Minibinder variants against ribosomal RNA small subunit methyltransferase G

The target was ribosomal RNA small subunit methyltransferase G from Nitratidesulfovibrio vulgaris.

Target sequence: MAGRVEVSRKELTKFCREAGFEPSPGMLEAIAGYLELLLHWNRSMNLVGTRTWQDTFHTLVVDSLHLAAFLDTLPLPPEPEVWDLGAGAGLPGIPLRAAWQRGNYTMVEAREKRAMFLRMALARHPLPGTNVFQGRAEAFMPSRPPADLVVSRAFMPWRELLDFVSGHLAPGGQVVFLSLDPVPASLPEGWAVEAESLYGTRCGGRYFWSLRPIIVPN

Starting binder sequence: MSEEELAEQVEEVEEEYLEAFEASESGTALRILAADSGGDEPDVSHLSREEKRRGIRAFFRRFYRLLPEDLRQ

Every structure and effect on binding here was computed by a prediction model, and none was measured.

For this binder, T28R+S37M was predicted to hinder binding severely. T28, in the binder's helix 2, had only grazed target P126, and its loop residue S37 had no lasting contact. With both side chains enlarged, the binder could not be placed reliably, and neither mutation could be singled out. The starting sequence remained the reference, the best design so far.

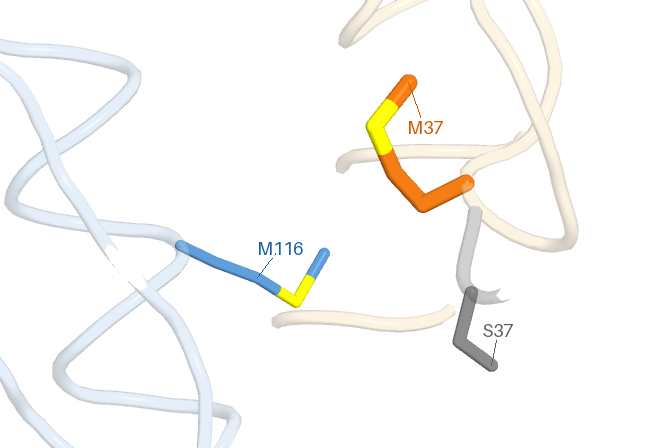
S37M and target M116, with the old binder overlaid on the new pose, the old side chain gray, the new one orange and the target blue. Only one of the repeated predictions is pictured each time, with dashes for its possible hydrogen bonds; only those that persist from model to model count as bonds in the text.

Variant Y17M showed a predicted loss in affinity. The tyrosine in helix 1 had hydrogen-bonded to the backbone of target M120 and leaned against R124. Methionine lay against target M120, A123 and R124 without that bond, and the binder shifted. A flexible chain may have supported this patch less well than a rigid ring.

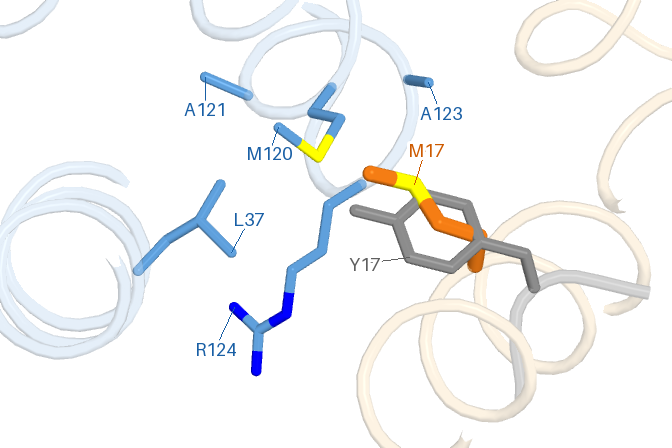
Y17M beside target M120, A123 and R124.

With R62A+L71T in place, modelled binding stayed about level. In helix 3, alanine gave up the salt bridge to target E112, while threonine kept the leucine's contact with target S44 and added a hydrogen bond from its own backbone. The pose moved, bringing helix 2 against target P126 and breaking binder E16's salt bridges to target R4 and R124. Gains and losses may have cancelled, and the pair was not kept.

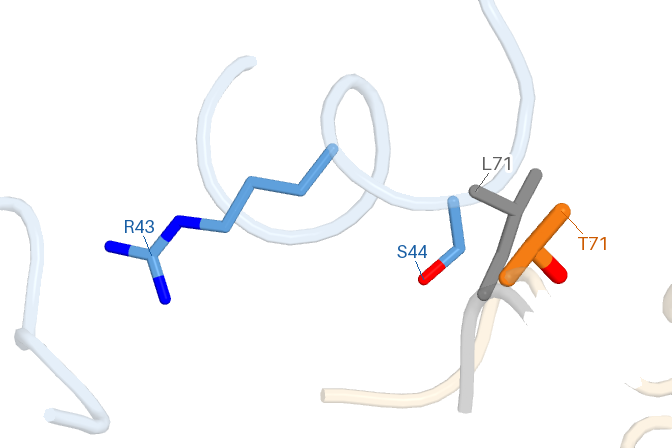
L71T next to target R43 and S44.

E16K+I32K was expected to hinder binding badly. Binder E16 had paired with target R4 and R124, and I32 had rested against target R119 and L122. The mutant had no trustworthy placement. Both lysines put positive charge at positions that had faced arginines, so repulsion was a plausible cause, though their shares could not be separated.

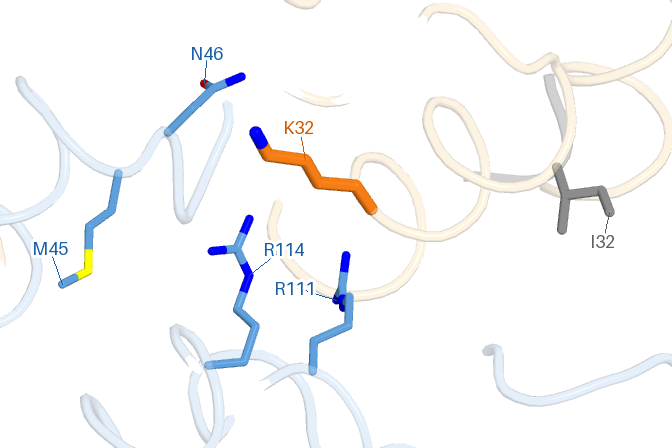
I32K with target M45, N46, R111 and R114, the old binder superimposed on the new pose.

Variant S37P gave a large predicted gain in affinity and became the reference. Where serine had made no stable contact, proline sat against Q134 in a target strand, and its backbone hydrogen-bonded to target R119 and to the backbone of Q134. Binder Q9 also engaged target H40 and W41. Proline restricts backbone motion, so it probably held the loop in a shape suited to the strand.

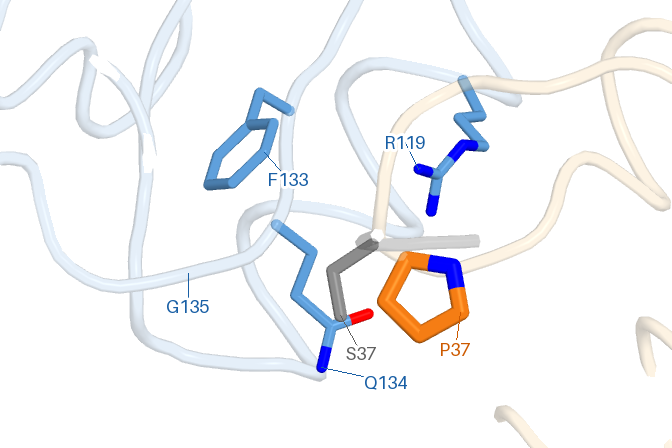
S37P among target R119, F133, Q134 and G135.

With Y17F+P68L in place, computed binding fell. Phenylalanine kept the contacts with target M120, A123 and R124 but lacked the hydroxyl that had bonded to the M120 backbone. In helix 3, leucine lost the proline's faint contact with target S44 and K113. Binder I32 also came away from target L122, A123 and P126, which may have contributed. The pair was dropped.

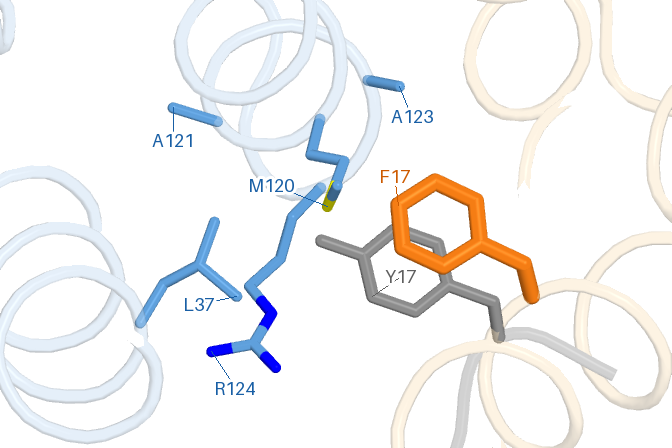
Y17F facing target M120, A123 and R124.

For this binder, F63L was predicted to be roughly binding-neutral, and it was not kept. Leucine in helix 3 reached the same target residues as phenylalanine: W41, M45, M116 and M120. This hydrophobic patch apparently accepted a sizeable nonpolar side chain with or without a ring.

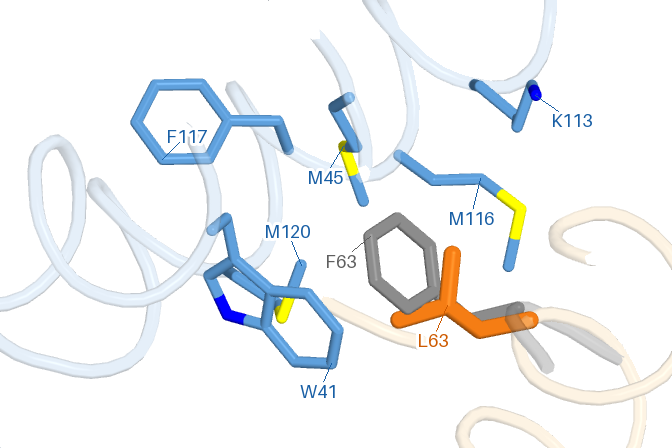
F63L surrounded by target W41, M45, M116, F117 and M120.

Variant I32W+F59W came with a large computed loss in affinity. Binder I32 had fitted among target R119, L122, A123 and P126, and F59 in helix 3 had covered target M116 and M120. With the two tryptophans, no dependable complex emerged. Crowding at one or both sites was a likely reason.

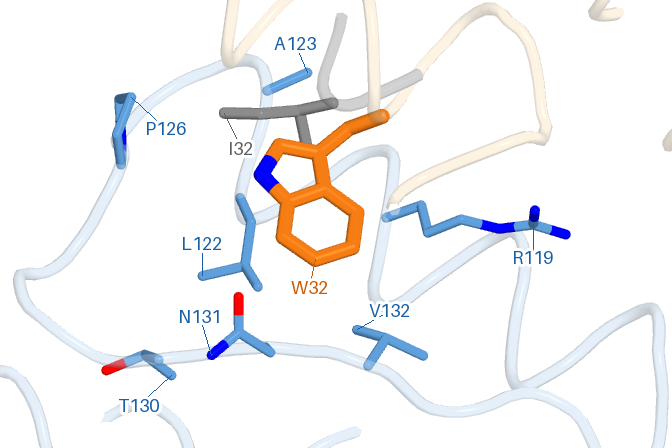
I32W with target R119, L122, A123 and P126.

With E12Q+P37S in place, predicted binding fell sharply. In helix 1, glutamine lost the glutamate's hydrogen bond to the backbone of target M1. Serine still reached target F133 and Q134 and bonded to the Q134 backbone, but the bonds made by the proline's backbone were gone, as was binder Q9's hold on target H40. Given the effect of S37P alone, removing the proline probably explained much of the drop.

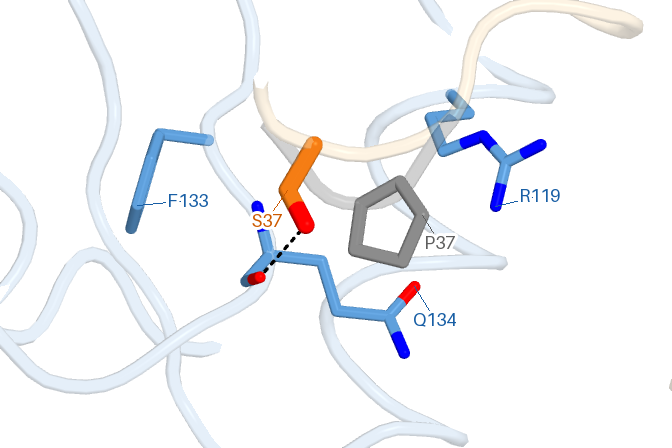
P37S near target R119, F133 and Q134.

M1W+Q9N+V13T+L33F was predicted to hinder binding strongly. The binder's terminal tryptophan spread from target R43 onto H40, W41 and S44. In helix 1, the shorter N9 kept only a hydrogen bond to target H40, losing W41 and S44, and T13 traded contact with H40 for a bond to target R4. In helix 2, F33 left target A123 and merely brushed R119, while neighbouring I32 lost much of its packing. No single mutation could be blamed.

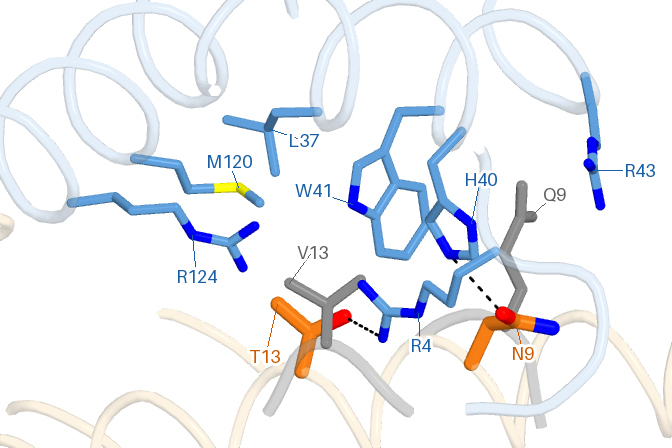
Q9N and V13T with target R4, L37, H40, W41 and R43.

Variant Y17F+G27D showed a slight predicted gain in affinity and became the reference. F17 again lay against target M120, A123 and R124 without the hydrogen bond, and position 27 in helix 2 had no regular partner before or after. Elsewhere, binder E12, V13 and T28 picked up target H40, L37 and P126, respectively. Since Y17F had fared worse alongside P68L, its own effect was unclear, but the hydroxyl appeared dispensable.

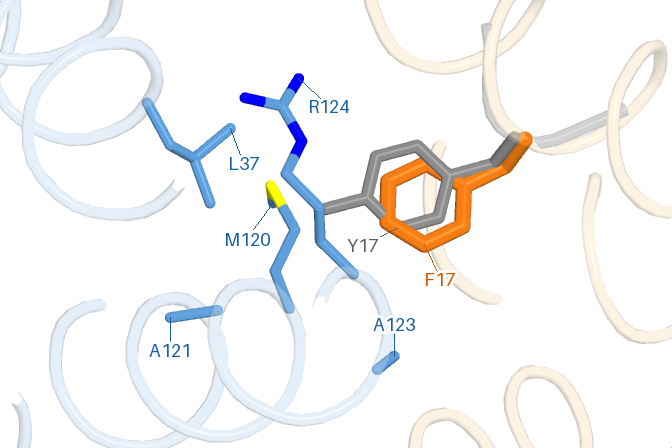
Y17F alongside target L37, M120, A123 and R124.

With E25G in place, modelled binding held roughly level, and the reference stood. Neither glutamate nor glycine engaged the target from this loop between helices 1 and 2, which fitted the lack of effect.

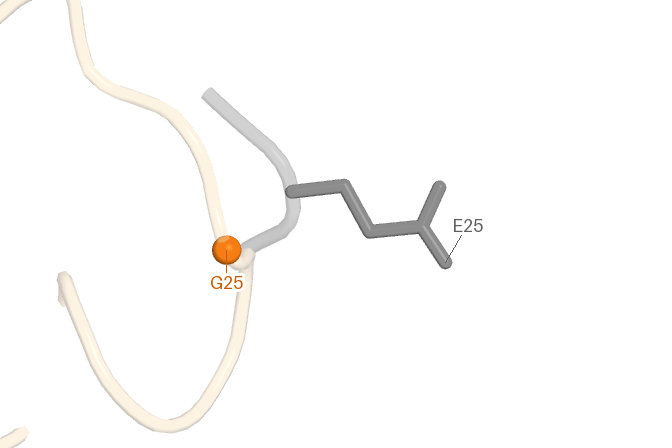
E25G, with no target residue near enough to draw.

For this binder, E25G+D40E was also predicted to be about neutral and was set aside. Both loop positions stayed out of the interface, and the second mutation preserved the charge. A few contacts shifted elsewhere with little apparent consequence.

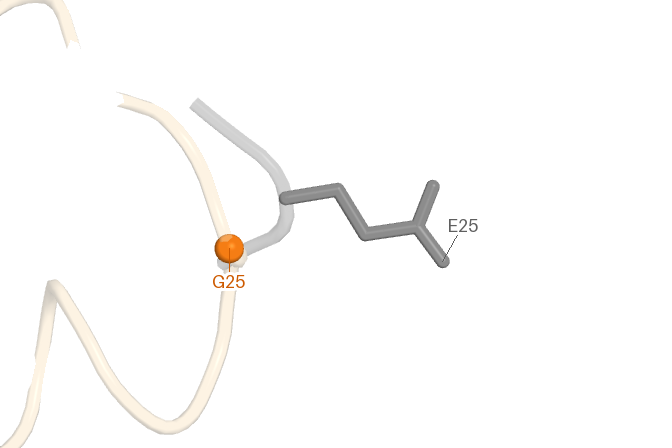
The E25G site, with no target residue in drawing range.

Variant E50A showed essentially no change in computed affinity and was not adopted. This helix 3 position had no persistent target contact with either side chain, so removing the charge broke no direct interaction.

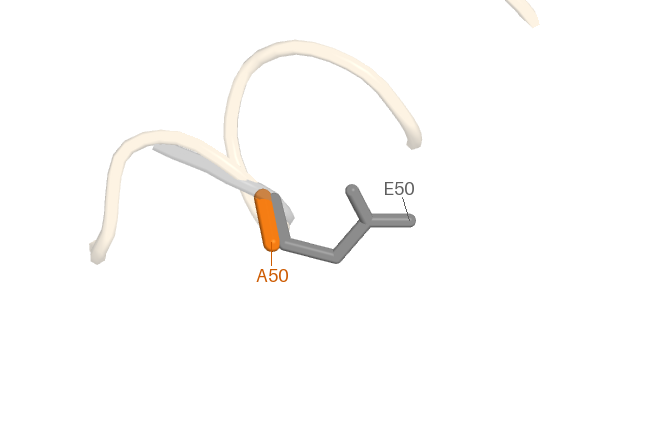
E50A, with no target residue close enough to show.

With E11R in place, expected binding stayed about level, leaving the reference unchanged. Neither side chain engaged the target from this spot in helix 1, which probably explained why a charge reversal was tolerated.

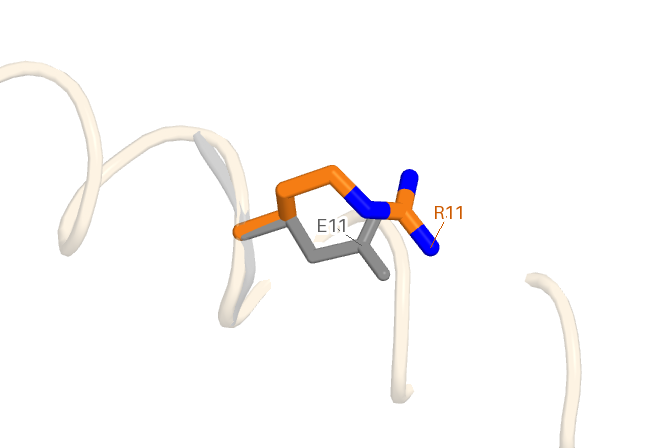
E11R, without any target residue near enough to appear.

For this binder, E11R+E22D+E50A+P68L was predicted to help binding, and it became the reference. None of these positions, two in helix 1 and two in helix 3, held a stable target contact before or after. Binder L67 gained contact with target K113 while L66 lost a backbone hydrogen bond to it, which hardly explained the improvement. E11R and E50A had each been neutral alone, and only the set as a whole could be credited.

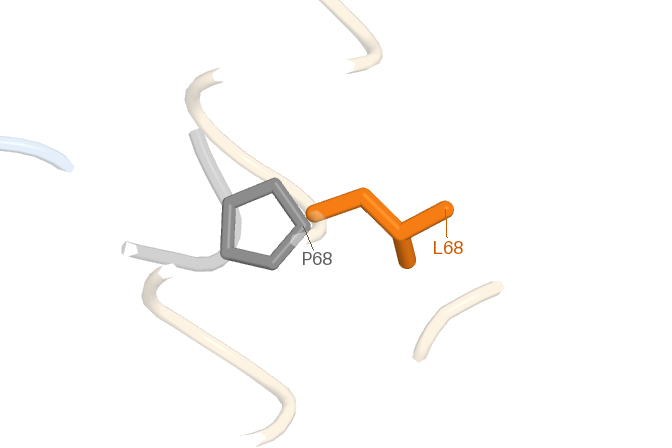
P68L, with no target residue within drawing distance.

Variant S2T+S24T+D36G+F63L gave no real change in predicted affinity and was not kept. The threonines, near the N terminus and in helix 1, stayed uninvolved like the serines, and the loop glycine newly skimmed target R119. L63 held on to target W41, M45 and M116 but lost K113 and M120, again suggesting that leucine was adequate here.

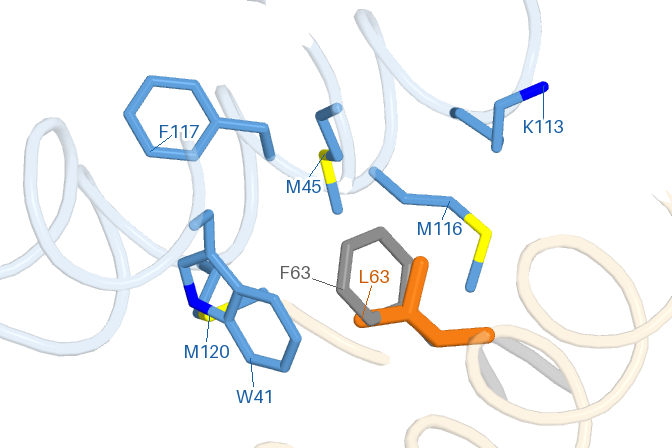
F63L with target W41, M45, K113, M116 and M120.

With V10Y+E16W in place, computed binding stayed about level, and the reference was retained. In helix 1, tyrosine made only glancing contact with target W41, where valine had sat closely. Tryptophan replaced the salt bridge to target R124 with packing against target M1, A2 and R124, which may have compensated.

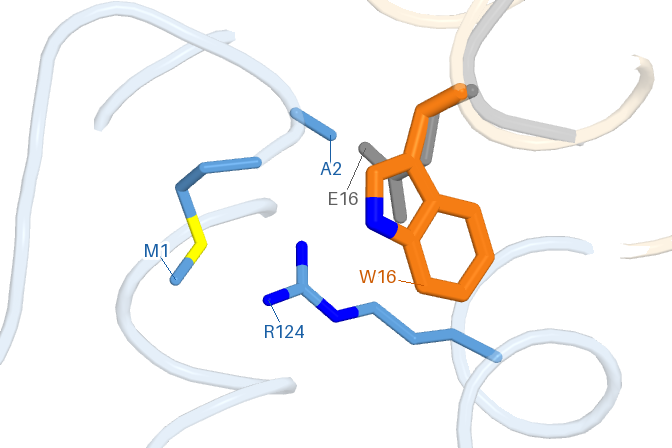
E16W beside target M1, A2 and R124.

The best design overall carried E11R+Y17F+E22D+G27D+S37P+E50A+P68L. It was predicted to bind far better than the start, with a confidently modelled interface.

Final binder sequence: MSEEELAEQVREVEEEFLEAFDASESDTALRILAADPGGDEPDVSHLSRAEKRRGIRAFFRRFYRLLLEDLRQ

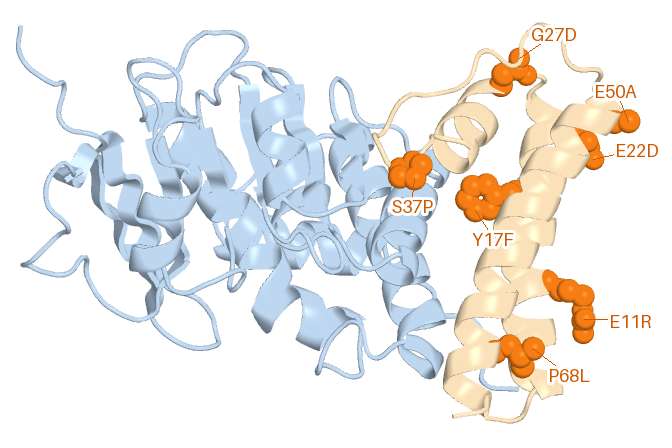
The whole final complex, with the target pale blue, the binder pale orange and the side chains that differ from the start as orange spheres.

The predictions most clearly favored proline at binder position 37, where the loop paired with the backbone of target Q134. They also favored nonpolar cover for the target surface from M116 to P126: an aromatic ring at binder position 17, aliphatic I32 and L33, and F59 and F60 over target M120. Phenylalanine or leucine at binder position 63, together with L67, covered target W41 and M45, while binder Q9 supplied hydrogen bonds to target H40 and S44. The salt bridges from binder E16 and R62 looked replaceable, and single mutations away from the interface did little.

The predictions argued against giving up P37 or placing methionine at binder position 17. They also disfavored lysines at 16 and 32, tryptophans at 32 and 59, T28R+S37M and M1W+Q9N+V13T+L33F, although each of those was seen only as a combination.